Researcher: The target is a BlaI/MecI/CopY family transcriptional regulator from Eubacteriales, and the binder is a nanobody.

Target: MKDMPKISDSEWEVMKVLWDKSPLTSSEIVEILKPVTKWSPTTIYTLISRLVNKNAIGIKEGSSPYICYPLVSRKDCSKKEYSSFIKKVYNGSLNLMLSNLVEEQDLTEEDIEELKKILDKSKDRG

Starting nanobody: EVQLVESGGGLVQAGGSLRLSCVASGITISDYVLAWYRQPPGNERDWVATIYKDRTAYADSVKGRFTVSRDNAKNTLYLQMNSLEPEDTATYYCWDADENIWGQGTLVTVSS

Predicted starting complex, target first:
């Protein structure tokens, strides 16, 4: 994806709010995030400002408090995130990531069957 | 007084299309942040799309299938809904975020 902004872990929490409800004022975003994250209002306002400067969040010109809406989709940002993670941590190896995940998790029989179904759908392309 | 009136809802088969309209009075929509929300039966309102000037945003569930637009001359907001699925069944509302005004809603039913 071209021109996708880099979104930090903390900034991601702000984006999740807007991908669930939009538009919201900056104070409404604070009210939603403060009890969940335990972040100060100042921290949340700073994150919103950074996301605006990155063109991840748009605002209505002249609004006070800011009326915010997302400029990037969760789907596109998620694709960038997992691709970057696989590249950096597992040297681009999806198989290595999945092997580590399976080995580190106590998967139930139900979990395993669900994963098999997901993989089977991808395989049916071929 | 600001009023929003939705229309265009109805019964449609899965895979079909509908275009919803939201006619505004009391505001000039070109300078306002407007949104479409929907309320599935027995559930809370879910965000669908937002438009401000030339910028648009979509919920994941509708991206690529729905398009929000406006006609400033008619002071009207539109939602073009393509490839409709039964899960899109809901009452659709337009919302003026600036004035915090909702329309009355228009019912969309998608049958399988």

Where do they meet?

Modeller: The site includes the target's S22–P23 loop, Y69 and P70 on a strand, and charged residues such as K60 and E61. All structures and outcomes here are computed predictions, not measurements. Numbering runs sequentially along each chain, and changes are always in the nanobody.

Researcher: What does Y52V+D98K do? In CDR2, Y52 touches target K60, Y69 and the E61 backbone; in CDR3, D98 pairs with K60.

Modeller: The modelled interaction gets much weaker, with no reliable pose. Lysine probably repels target K60, and valine loses tyrosine's hydrogen bond.

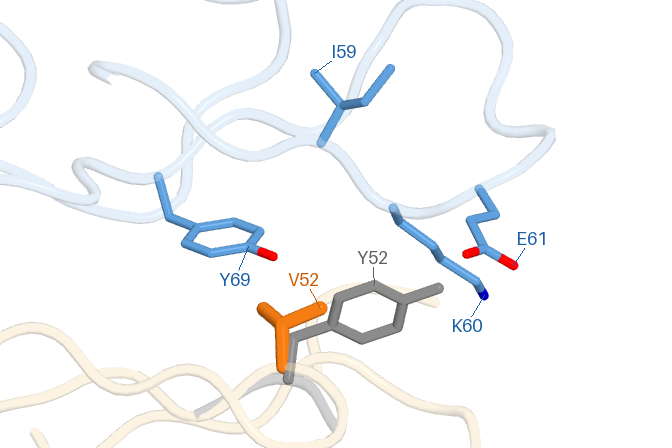
Y52V near target K60, E61 and Y69, with the old side chain gray, the new orange and the target blue. In every panel, a dashed line is a polar contact in that particular model; the text follows the consensus of the predictions, so the two can differ.

Researcher: And T50N+R55I+A57V, in CDR2? T50 hydrogen-bonds to target S22, R55 lies against Y69 and L71, and A57 meets P70.

Modeller: Predicted affinity is far lower, and placement is uncertain. Branched side chains may fit poorly along the target strand.

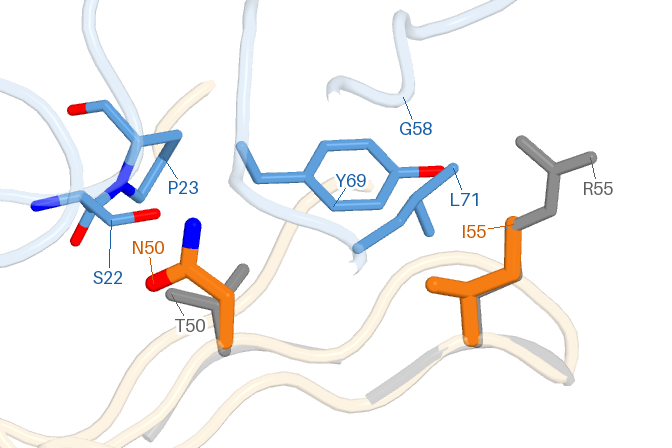
T50N+R55I near target S22, Y69 and L71.

Researcher: What about D31N+T50S+K53L? D31 in CDR1 grazes target K60, T50 meets S22 and Y69, and K53 pairs with E61.

Modeller: This candidate is predicted to bind much more weakly, without a clear pose. Losing a salt bridge and threonine's methyl group could both matter.

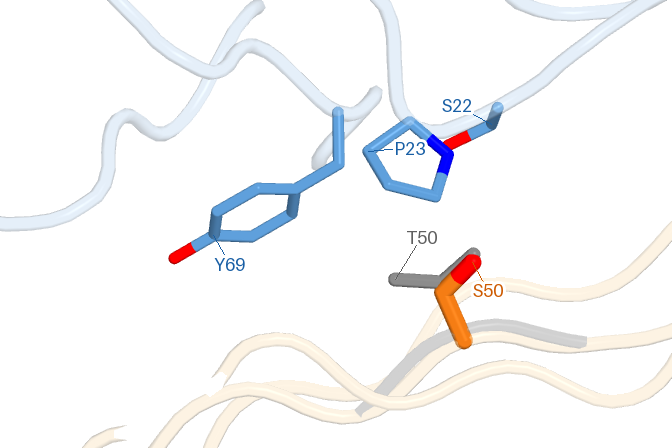
T50S near target S22, P23 and Y69.

Researcher: V33I+Y52N? V33 in CDR1 rests against target P23, K60 and I67, and Y52 against K60 and Y69.

Modeller: The predicted effect is strongly negative, leaving contacts unresolved. Isoleucine might crowd its neighbours, while asparagine offers less packing surface.

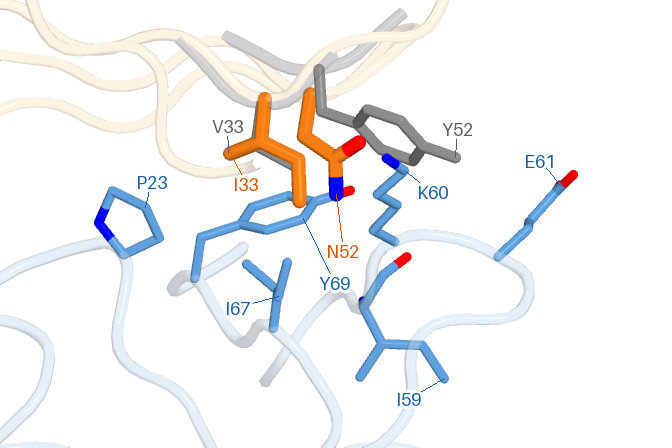
V33I+Y52N near target P23, K60, I67 and Y69.

Researcher: A35F+D98L? A35 just reaches target S22 and P23, and D98 has its salt bridge to K60.

Modeller: Predicted affinity falls sharply, and no dependable arrangement emerges. Phenylalanine may be too bulky, and leucine cannot balance the target lysine's charge.

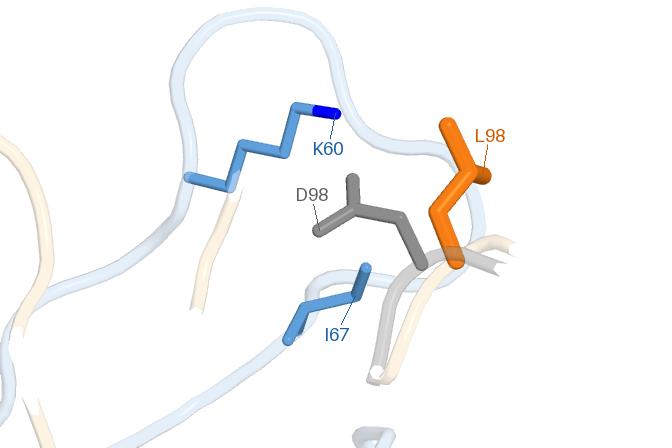
D98L near target K60 and I67.

Researcher: How about T50I+N100R? T50 hydrogen-bonds to the side chain and backbone of target S22; N100 in CDR3 has no steady partner.

Modeller: The modelled interaction gets much stronger, and this becomes the parent sequence, the base for further changes. I50 nestles against target S22, P23 and Y69, while R100 forms a salt bridge with E28. Nanobody D31 gains a backbone hydrogen bond to target K60, though Y52 loses its bond to E61. Nonpolar packing between two rings may outweigh threonine's hydrogen bonds, but the new charge pair could also explain the gain.

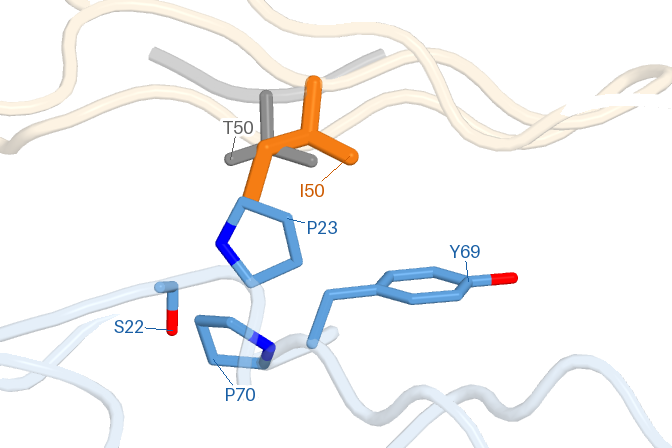
T50I near target S22, P23 and Y69.

Researcher: From there, I50Y+A97I+D98W? I50 sits by target P23 and Y69, A97 by P23 and I67, and D98 by K60 and I67.

Modeller: Predicted binding is far weaker, with no trustworthy pose. Two large rings may overcrowd the interface, and the acid facing target K60 disappears.

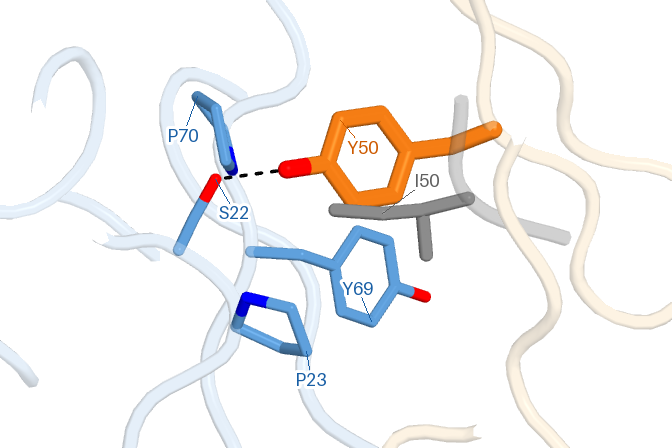
I50Y near target S22, P23 and Y69.

Researcher: D31E+Y32E? D31 has that backbone bond to target K60, which Y32 only brushes.

Modeller: Predicted affinity is essentially unchanged, so the parent sequence stays. E31 keeps the bond, plausibly because it depends little on the side chain, and E32 remains peripheral.

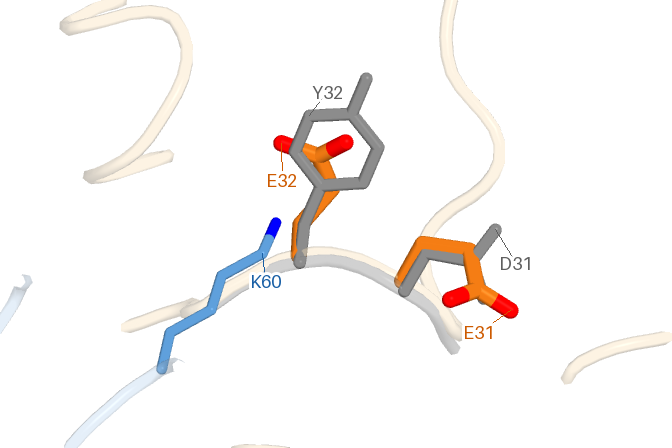
D31E+Y32E near target K60.

Researcher: Y52L+R55Y? Both old residues touch target Y69, with Y52 also on K60 and R55 on L71.

Modeller: The predicted effect is large and negative, and the pose is doubtful. The replacements may be the wrong shapes to flank target Y69.

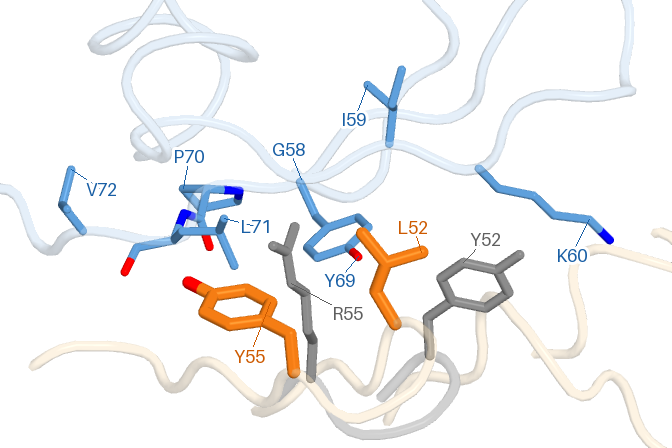
Y52L+R55Y near target K60, Y69 and L71.

Researcher: I50M+Y52K+R55K changes three residues that contact target Y69. What happens?

Modeller: The modelled interaction weakens greatly, leaving no clear contacts. Lysine at 52 could repel target K60, and flexible methionine may fit less snugly than isoleucine.

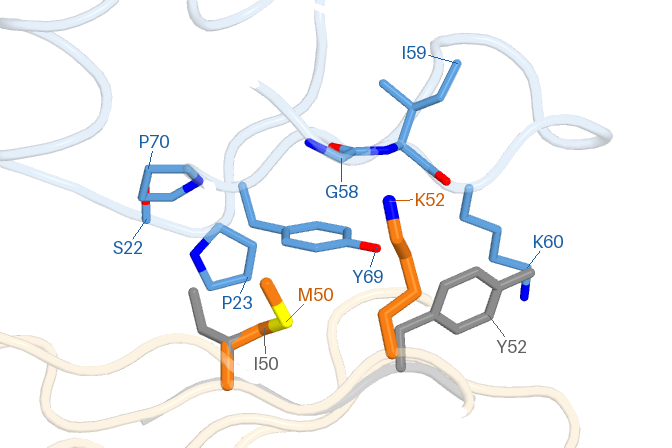
I50M+Y52K near target P23, K60 and Y69.

Researcher: And Y32E+D98E+E99R? Y32 skims target K60, D98 pairs with it, and E99 has no lasting contact.

Modeller: This candidate is predicted to bind more tightly and becomes the parent sequence. E32 and E98 both form salt bridges with target K60, E98 still touches I67, and R99 finds no steady partner. Since Y32E brings no gain alongside D31E, glutamate's longer reach at 98 may matter, though nothing isolates it.

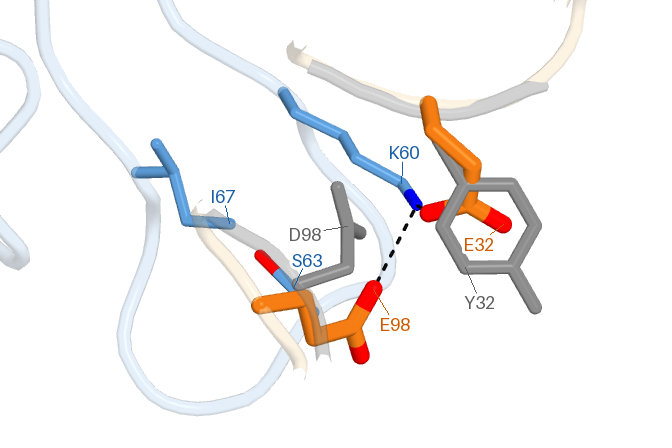
Y32E+D98E near target K60, S63 and I67.

Researcher: E32N+I50T+R100N? E32 pairs with target K60 and R100 with E28, while I50 meets S22, P23 and Y69.

Modeller: Predicted affinity is much lower, with placement unresolved. Removing two salt bridges and some nonpolar surface is the likely cause.

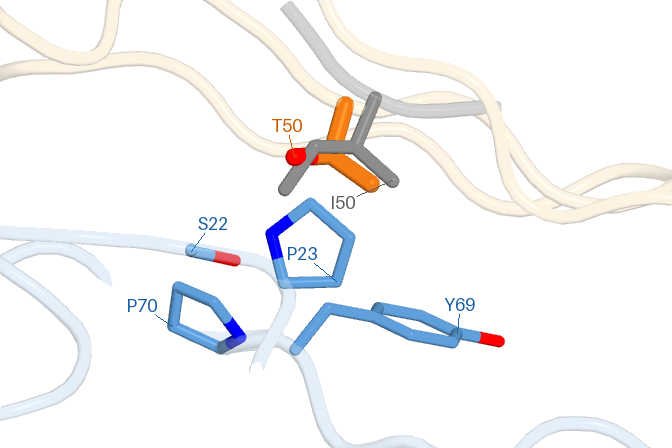
I50T near target S22, P23 and Y69.

Researcher: What of I50Q+R100H, at those same contacts with the target's loop, Y69 and E28?

Modeller: Binding is expected to be far weaker, and no pose is convincing. Glutamine may be too polar here, and mostly neutral histidine is probably a poor partner for target E28.

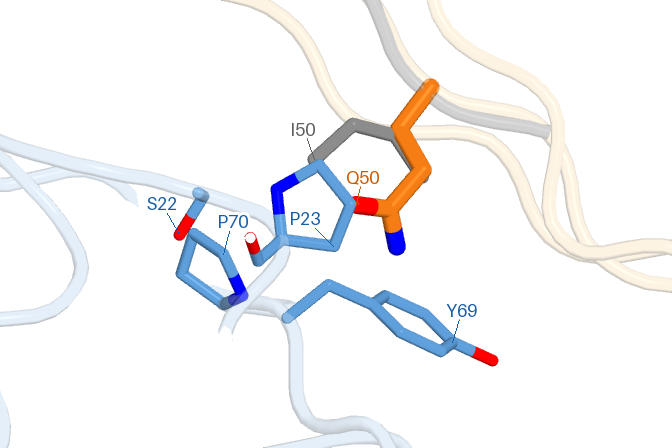
I50Q near target S22, P23 and Y69.

Researcher: Y52D+A97I? Y52 leans on target K60 and Y69, and A97 on P23 and I67.

Modeller: The predicted effect is positive, and both changes enter the parent sequence. D52 keeps both neighbours and hydrogen-bonds to target Y69, while I97 adds L24 to its contacts. Nanobody K53 regains its salt bridge with target E61, though E32 loses its own with K60. Isoleucine plausibly covers the nonpolar patch better, and aspartate may suit the nearby lysine. So the earlier loss involving A97I may come from its companion changes.

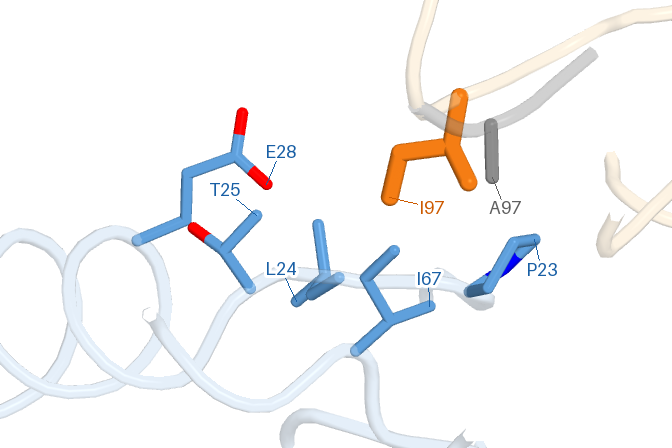
A97I near target P23, L24 and I67.

Researcher: I50P+A57L? I50 spans target S22, P23 and Y69, whereas A57 hardly reaches P70.

Modeller: Predicted affinity is lower. L57 contacts target P70 through S73, but P50 retains only Y69. Nanobody W47 also loses target P70, and K53 loses E61. The added packing apparently cannot offset these losses.

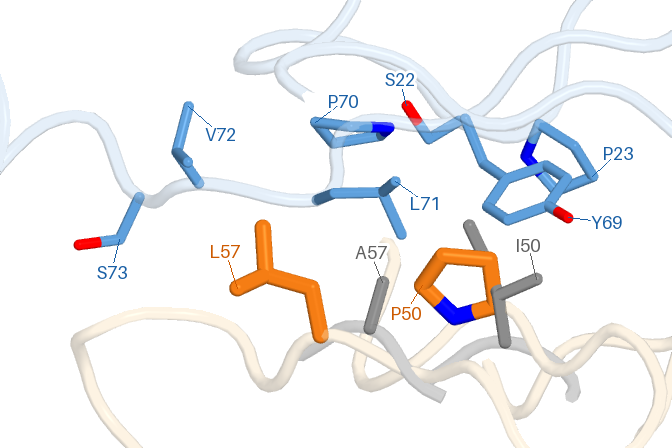
I50P+A57L near target S22, P23 and Y69 through S73.

Researcher: V33A+R55Q? V33 touches target P23, K60 and I67, and R55 lies along Y69 and L71.

Modeller: The modelled interaction gets weaker. Q55 hydrogen-bonds to target Y69 and still meets L71, but A33 keeps only K60, and nanobody A35 loses target P23. Salt bridges shift elsewhere, yet thinner cover of the nonpolar patch seems the likeliest cost.

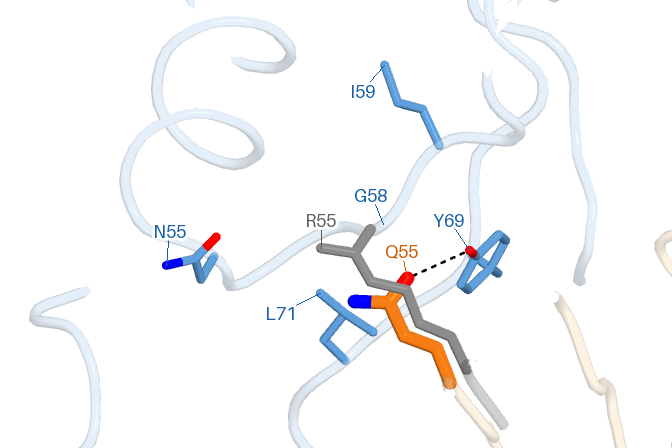
R55Q near target G58, Y69 and L71.

Researcher: I50T+A57K? I50 adjoins target P23 and Y69, and A57 lies at the edge of P70.

Modeller: This candidate is predicted to bind far more weakly, with no settled pose. Threonine probably gives up packing, and lysine may be awkward beside the target strand.

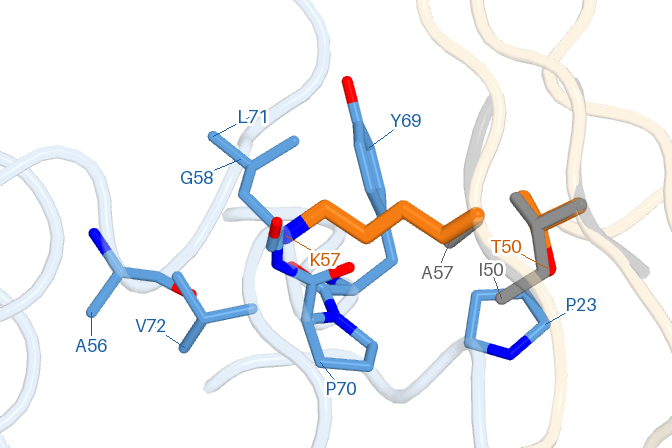
I50T+A57K near target P23, Y69 and P70.

Researcher: And I50F+E98D? I50 has those same neighbours, while E98 pairs with target K60 and touches I67.

Modeller: Predicted affinity drops steeply, and the contacts are uncertain. Phenylalanine may not fit, and the shorter acid may reach target K60 less easily.

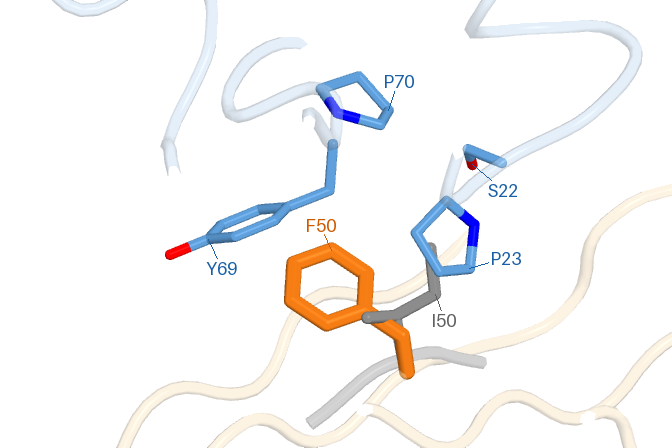
I50F near target S22, P23 and Y69.

Researcher: Which design comes out best overall?

Modeller: The one carrying Y32E+T50I+Y52D+A97I+D98E+E99R+N100R. It has a confidently modelled interface and is predicted to bind much more tightly than the starting nanobody.

Its sequence: EVQLVESGGGLVQAGGSLRLSCVASGITISDEVLAWYRQPPGNERDWVAIIDKDRTAYADSVKGRFTVSRDNAKNTLYLQMNSLEPEDTATYYCWDIERRIWGQGTLVTVSS

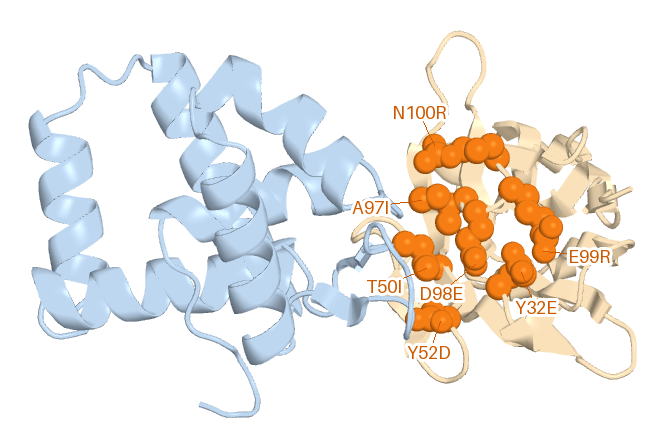
The final complex, with the target pale blue, the nanobody pale orange and side chains that differ from the start as orange spheres.

Researcher: What does this target want from a binder?

Modeller: The predictions favor medium-sized, branched nonpolar side chains at the centre: nanobody V33, I50 and I97 surround target P23 and extend to L24, I67 and Y69. Framework residues Y37 and W47 add hydrogen bonds to the target backbone at S22 and W19.

Around that centre they favor complementary charges: nanobody E98 against target K60, K53 against E61, R100 against E28, and K63 against D76. Target Y69 takes a hydrogen bond from nanobody D52 and packing from the long side chain of R55.

They disfavor removing the acid at nanobody position 98, shrinking 33, and putting large rings at 35 or 50. Every candidate replacing I50 has lower predicted affinity. Because the changes always come in combinations, these preferences for individual positions remain inferences.